The binder covered a mostly helical surface of an anti-sigma factor antagonist from a Chloroflexota bacterium, where charged side chains surround a small hydrophobic patch. Nothing was measured in the lab: all structures and outcomes were computational predictions.

Target, possibly one domain of the protein: MDSLTSLTTEERPDGLKVVRIHGDLDSMGTQLIQDAFSRAISDRTDTVIVDLSDVKFLSSSGMAMLLVKGKMLRQGGGNLILAGPSERVLDVLRLSGFHELFEIYPSVEEALAALEKRQGKK

Starting binder, a 118-residue nanobody: QVQLQESGGGLVQPGGSLRLSCIASGRTSSIKLAGWFRQVPGKERTFVSGIRWSDGASYYVNSVKGRFTISRDRAKNTVYLQMNSLKPEDTAVYYCAADLSGSNSNYWGQGTQVTVSS

Computed backbone of the complex, before any changes:
Amino acid sequence: MDSLTSLTTEERPDGLKVVRIHGDLDSMGTQLIQDAFSRAISDRTDTVIVDLSDVKFLSSSGMAMLLVKGKMLRQGGGNLILAGPSERVLDVLRLSGFHELFEIYPSVEEALAALEKRQGKK
Amino acid sequence: QVQLQESGGGLVQPGGSLRLSCIASGRTSSIKLAGWFRQVPGKERTFVSGIRWSDGASYYVNSVKGRFTISRDRAKNTVYLQMNSLKPEDTAVYYCAADLSGSNSNYWGQGTQVTVSS
């Protein structure tokens, strides 16, 4: 029995959120979590890191979900950042042009470090 | 920078086959990934299949698995999509895409129409 796709959300200081997705973002997986994903990203000014490290497959449905919320955040002054994609998932994201639209980091830790630098820790 | 030129589209009956080709020219030595997307009027372009240039690792959307095969010929800078057992829902404009190492932008062809109709 395959595990059902789920997500967890970690709220951090300064309006930063980490949304961790567990399982595949195919048609069914996306349908299972899209309401929770929308609720997690309700403020257009949020900066959200989406952790893809536990995602083995990313379909057009999953990419559409990310794109819709990423555009909403960009229009509102926020940002959607992708972190931890496998080699396979990264290939699909890059072919789809996601690297033009979103920052992509190898891990959540690297995304956090980059954000800390931009927020004036120096 | 690269230029991409698709060919091989056309009108075909359900159950038929087509082979799409995409020839890359320009700075082709930097190609890292190539693939195919399709777009139905009024809808967003969606991923169909992709291939990693170096080792040929290939990816497919579930609706085409077992029917479509992506391949590439590195010497000819060409990516192919063999489309078998075509269905009316495969009707779309098919676009070739390429990702180059060190590039911030993807490259796209002009598209080739595939129409599956009796």

Numbering is sequential along each chain and follows no antibody scheme. At the start, the binder's L33 and F37 lay against the target's L95, while its CDR2 faced the target's E87, R88 and D91, and its CDR3 faced R94, H99 and E100. Each variant changed the binder and was compared with the parent, the best design up to that point.

The first variant combined R52N and S105Y. R52, in CDR2, formed salt bridges with the target's E87 and D91, and S105, in CDR3, grazed its H99 and E100. Predicted recognition of the target was far poorer than in the parent, with no reliable binding mode. Asparagine is short and neutral, so lost charge pairing is a plausible cause, although the tyrosine may have contributed.

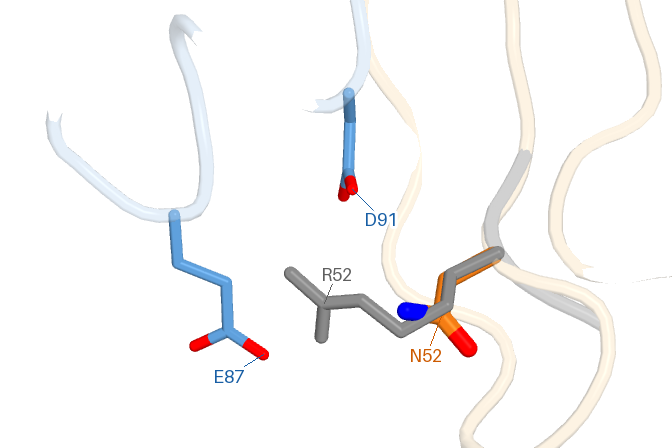
R52N near the target's E87 and D91, with the old side chain gray, the new one orange and target residues blue. The close-ups each come from a single predicted structure, whose polar contacts are dashed; the description keeps to bonds found in a majority of the models.

L33F and G35N in CDR1 came with A97T in CDR3. L33 rested on the target's D91 and L95, while G35 and A97 only brushed L95. The changes hurt predicted binding badly, and the binder could not be placed with confidence. All three add bulk around one target leucine and two add polarity, which may suit that greasy spot poorly.

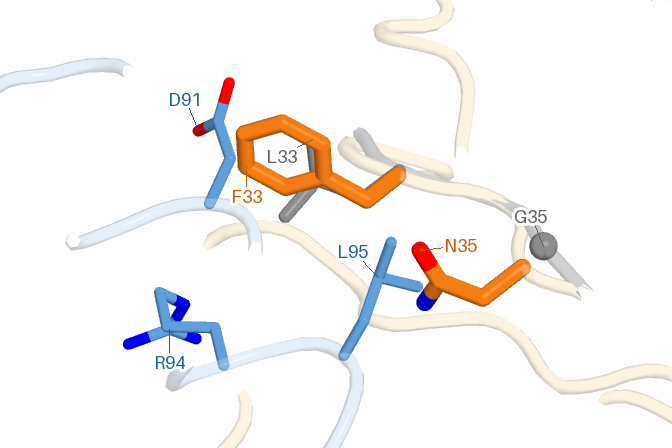
L33F and G35N near the target's D91, R94 and L95.

G35T and R52G altered the glycine beside the target's L95 and the arginine paired with its E87 and D91. Modeled engagement fell sharply, leaving no trustworthy complex. Glycine cannot replace those salt bridges, and a branched threonine may not fit at 35. Either could account for the result.

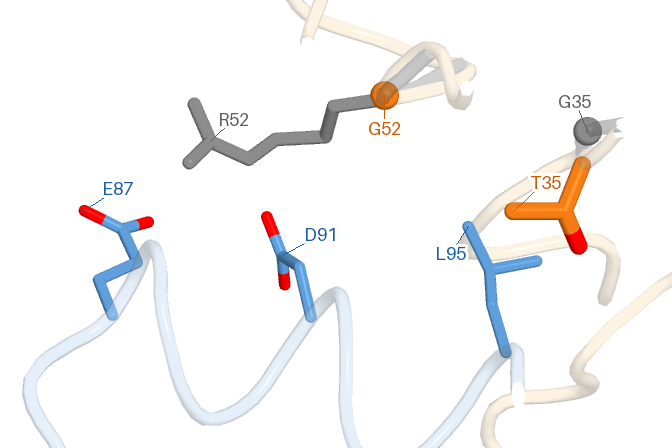
R52G and G35T near the target's E87, D91 and L95.

Y59N in CDR2 was paired with D99F in CDR3. Y59 lay against the target's R88 and D91 and hydrogen-bonded to D91. The binder's D99 had a salt bridge to the target's R94 and a hydrogen bond to its H99. Predicted binding improved, and this variant became the parent. N59 hydrogen-bonded to R88 and packed against R88 and V92, while F99 rested on R94 and H99. The binder's N104 gained a backbone hydrogen bond to H99, and its N106 lost one to E100. An aromatic ring against arginine and histidine may be worth more than an exposed salt bridge, but neither change was tested alone.

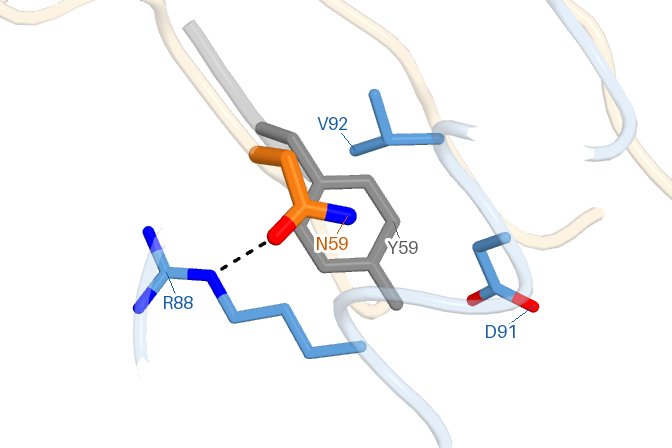
Y59N near the target's R88, D91 and V92.

G35F and N106S followed. G35 sat at the edge of the target's L95, and N106, in CDR3, hydrogen-bonded to the target's H99 and to the backbone of R94 and L95. When modeled, the complex was strongly destabilized and had no dependable arrangement. Serine is probably too short to span the same partners, and the phenylalanine may have crowded L95.

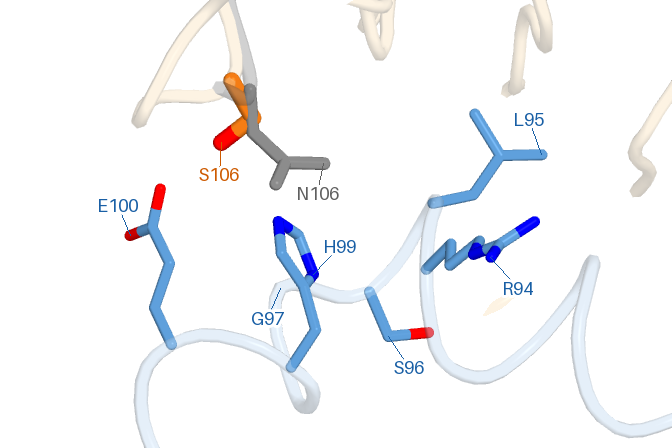
N106S near the target's R94, L95, H99 and E100.

L33K and A34I changed neighbors in CDR1. L33 now lay across the target's D91, R94 and L95, and A34 had only glancing contact with L95. Recognition was predicted to be much poorer than in the parent, and no convincing complex emerged. Lysine might have paired with D91, but it would also bring positive charge near R94 and L95. Isoleucine may additionally have disturbed the loop.

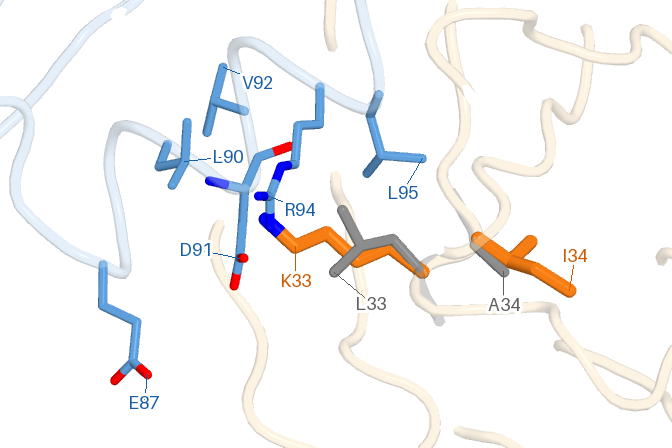
L33K and A34I near the target's D91, R94 and L95.

K32Y and N59Y replaced a CDR1 lysine close to the target's like-charged R94 and the asparagine bonded to its R88. The pair greatly hurt predicted binding, and the binder's placement became uncertain. The contacts do not explain this: removing a repulsion would be expected to help, and tyrosine had fitted at 59 in the starting design.

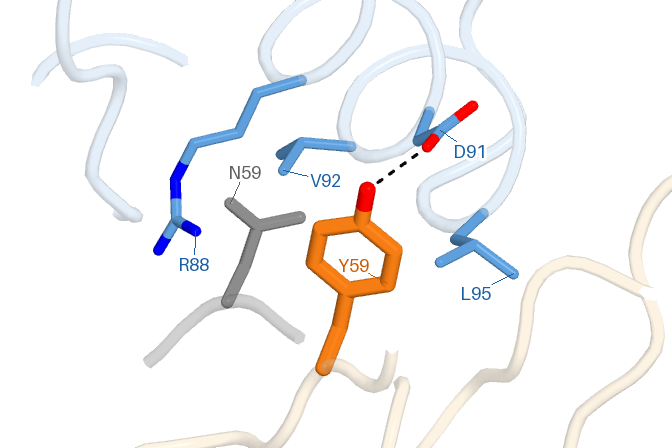
N59Y near the target's R88, D91 and V92.

L33I and G35Y revisited the leucine lying on the target's D91, R94 and L95 and the glycine beside L95. Predicted engagement was reduced, and the binder shifted. I33 kept R94 and L95 but lost D91. Y35 packed against the target's H99 and hydrogen-bonded to it and to the R94 backbone. In the framework, F47 replaced F37 on the target's L95 and S96, and E44 formed a salt bridge with its R74. Making room for tyrosine may have forced a fit that these new bonds could not compensate for.

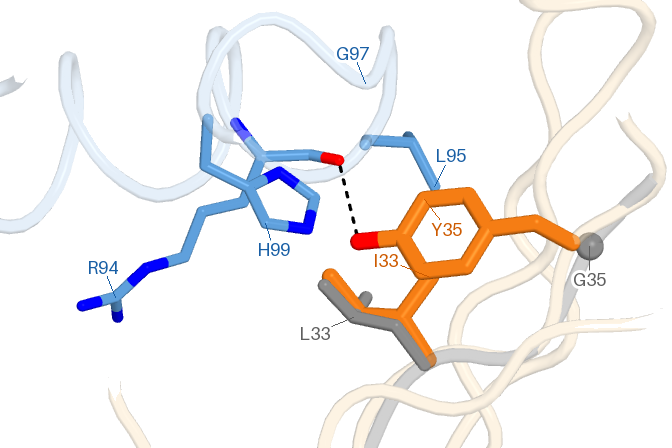
L33I and G35Y near the target's R94, L95, G97 and H99.

A34K, R52I and N59M came together. A34 skimmed the target's L95, R52 paired with its E87 and D91, and N59 bonded to its R88. Predicted binding worsened greatly, with no credible docking. Two polar partners of a charged target surface had become hydrophobic, a likely cost, and the new lysine may have added to it.

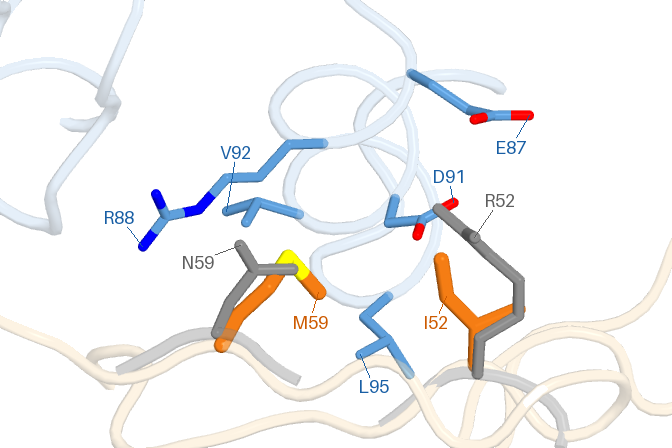
N59M and R52I near the target's E87, R88, D91 and V92.

N59Y and F99A replaced the asparagine on the target's R88 and V92 and the ring on its R94 and H99. The modeled complex was destabilized. Y59 resumed its original contacts with R88 and D91, and the binder's N106 regained its backbone bond to E100, but A99 hardly reached R94 and L95. Losing the ring's broad contact is a likely reason, though the change at 59 was not separated from it.

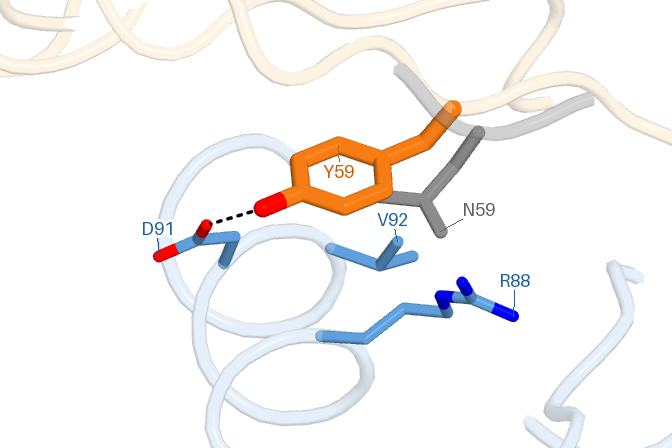
N59Y near the target's R88, D91 and V92.

G35D, N59F and N106S affected the glycine next to the target's L95, the hydrogen bond to its R88, and the bonds to its R94, L95 and H99. Predicted recognition was far poorer than in the parent, and the binder found no settled position. Charge beside a leucine and the probable loss of hydrogen bonds at two sites could each be responsible.

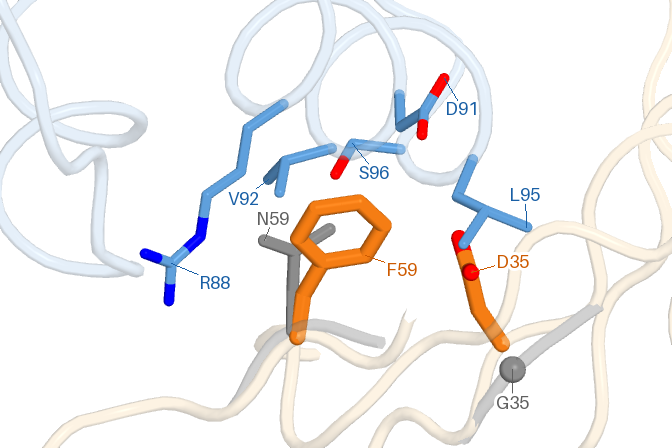
N59F and G35D near the target's R88, V92 and L95.

G35D was also tried with A98I and F99I. G35 and A98 lightly touched the target's L95, and F99 covered its R94 and H99. These changes severely hurt predicted binding, leaving no reliable model of the complex. The aspartate was again suspect, but two branched residues may also have distorted CDR3, and isoleucine lacks a flat face to lay against the target.

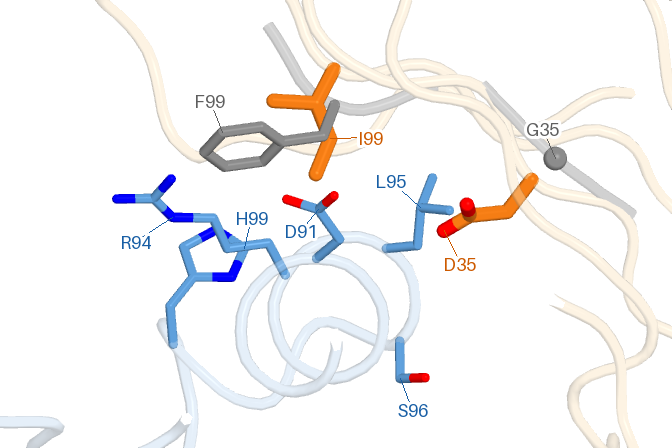
F99I and G35D near the target's R94, L95 and H99.

N59Q and A97V lengthened the amide bonded to the target's R88 and enlarged the alanine at the fringe of its L95. Modeled engagement improved, and both changes were carried forward. Q59 hydrogen-bonded to the side chain and backbone of R88 but no longer packed on V92. The binder's N106 regained its backbone bond to E100, N104 lost its bond to H99, and K32 was no longer close to R94. V97 still only brushed L95, so any benefit from it may have come from supporting the loop. The two effects could not be separated.

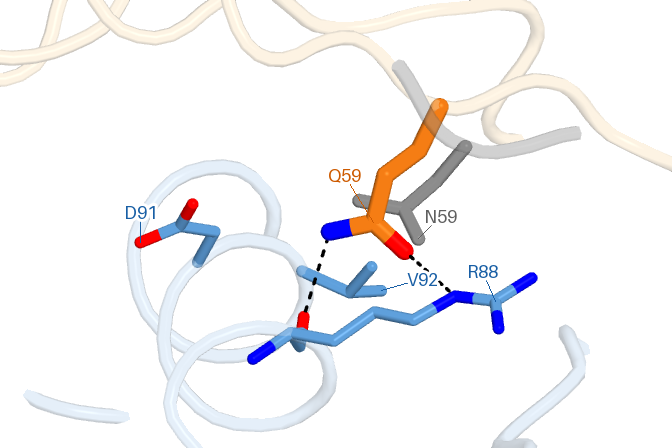
N59Q near the target's R88, D91 and V92.

G50D, in CDR2, and V97I altered two residues in slight contact with the target's L95. Predicted binding was much worse, and no binding mode could be trusted. Aspartate would put charge near both L95 and the acidic D91, which seems the larger disturbance, although isoleucine may have exceeded the space at 97.

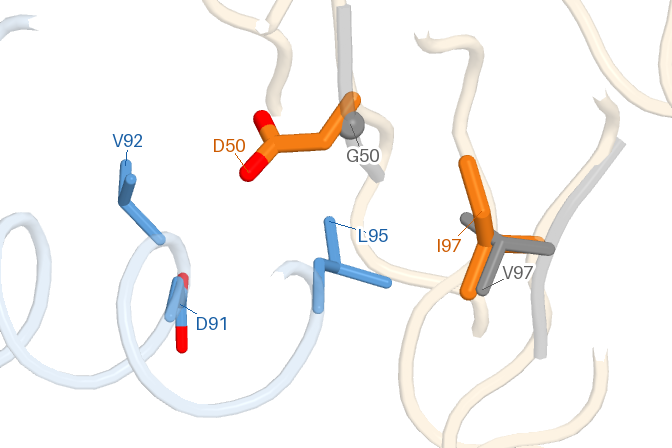
G50D and V97I near the target's D91, V92 and L95.

L33Y and S105Y placed tyrosines where leucine had covered the target's D91, R94 and L95 and where serine had grazed its E100. The modeled complex was greatly destabilized, with no well-defined orientation. As with L33F, a ring may be too large at 33, but S105Y had also appeared in an earlier variant that lost heavily.

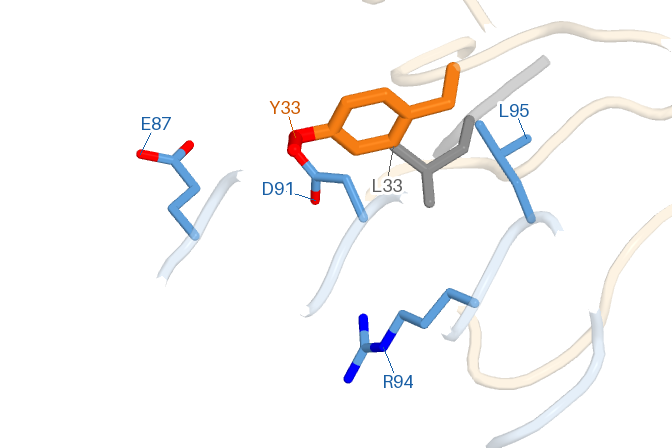
L33Y near the target's D91, R94 and L95.

S58T and Q59Y changed a CDR2 serine with no lasting target contact and the glutamine bonded to the target's R88. Predicted recognition was about equal to that of the parent, which was retained. T58 just reached R88, Y59 packed against R88 and D91 and hydrogen-bonded to D91, and the binder's R52 added packing on E87. One set of contacts apparently substituted for another. This tolerance of tyrosine suggests that K32Y and F99A mattered in the earlier N59Y variants, although the parent differed.

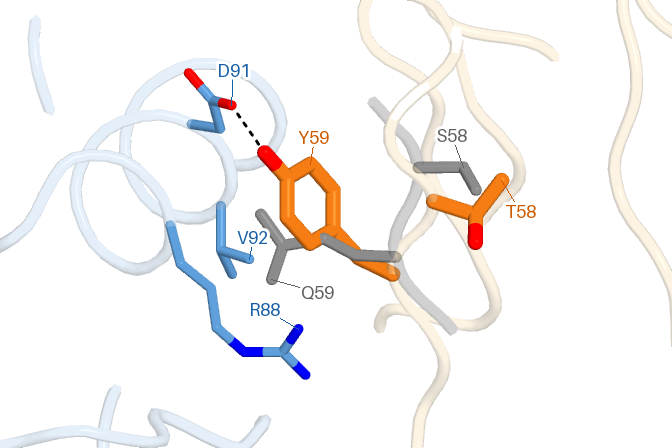
Q59Y and S58T near the target's R88, D91 and V92.

F99W, N104D and N106L all lay in CDR3. F99 rested on the target's R94 and H99, N104 skimmed its H99 and E100, and N106 bonded to all three and to L95. The changes hurt predicted binding greatly, and the binder docked differently. W99 moved to the target's S59, S60, M63 and V92, D104 to its F57, and L106 to its D91 and V92. Leucine cannot make side-chain hydrogen bonds, and aspartate may have been repelled by E100, so the loop plausibly lost its original hold.

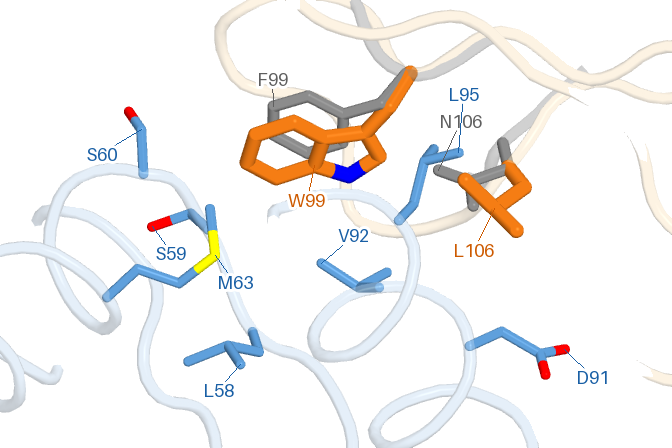
F99W and N106L near the target's S59, S60, M63, D91 and V92.

Q59N, N104R and S105T changed the glutamine on the target's R88 and two CDR3 residues at the margin of its E100, with N104 also near its H99. Predicted engagement improved, and the variant became the parent. N59 again hydrogen-bonded to R88 and packed against R88 and V92, while R104 and T105 remained peripheral. Arginine may offer a loose attraction to E100, but no salt bridge appeared, and the contacts do not show which change helped.

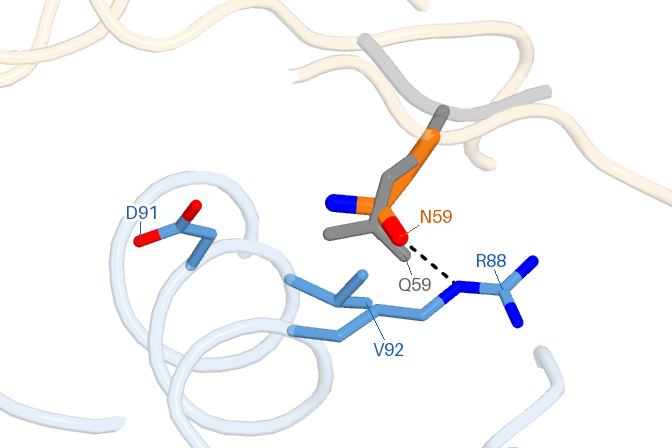
Q59N near the target's R88, D91 and V92.

That variant was the best overall, differing from the start by Y59N, A97V, D99F, N104R and S105T. It was predicted to bind far better than the starting design, although confidence in its interface was only moderate.

Final binder: QVQLQESGGGLVQPGGSLRLSCIASGRTSSIKLAGWFRQVPGKERTFVSGIRWSDGASNYVNSVKGRFTISRDRAKNTVYLQMNSLKPEDTAVYYCVAFLSGSRTNYWGQGTQVTVSS

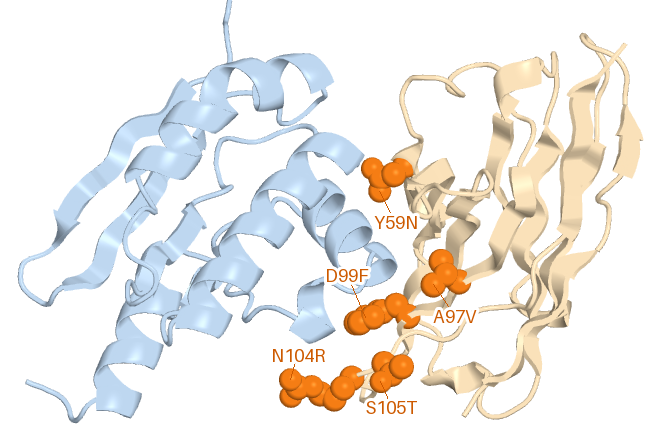
The whole final complex, with the target pale blue, the binder pale orange and side chains that differ from the start as orange spheres.

The predictions favor a binder that covers the target's L95 with a close hydrophobic fit and matches the polar groups around it. In the final model, the binder's L33 and F37 covered L95, its F47 met V92, and its T46 and N62 rested on S60 and F57. Arginine at binder position 52 suited the acidic pair E87 and D91. A small amide at 59 suited R88, with tyrosine tolerated in one setting. Phenylalanine at 99 lay against the target's R94 and H99, and asparagine at 106 supplied hydrogen bonds to R94, L95, H99 and E100.

The predictions disfavored every variant that replaced the binder's L33, G35, R52 or N106, and every one that enlarged A34, G50 or A98. Bulk or charge near the target's L95 therefore looks best avoided, although valine at 97 was accommodated. Because changes always came in groups, these preferences are inferences and no single residue's effect was established.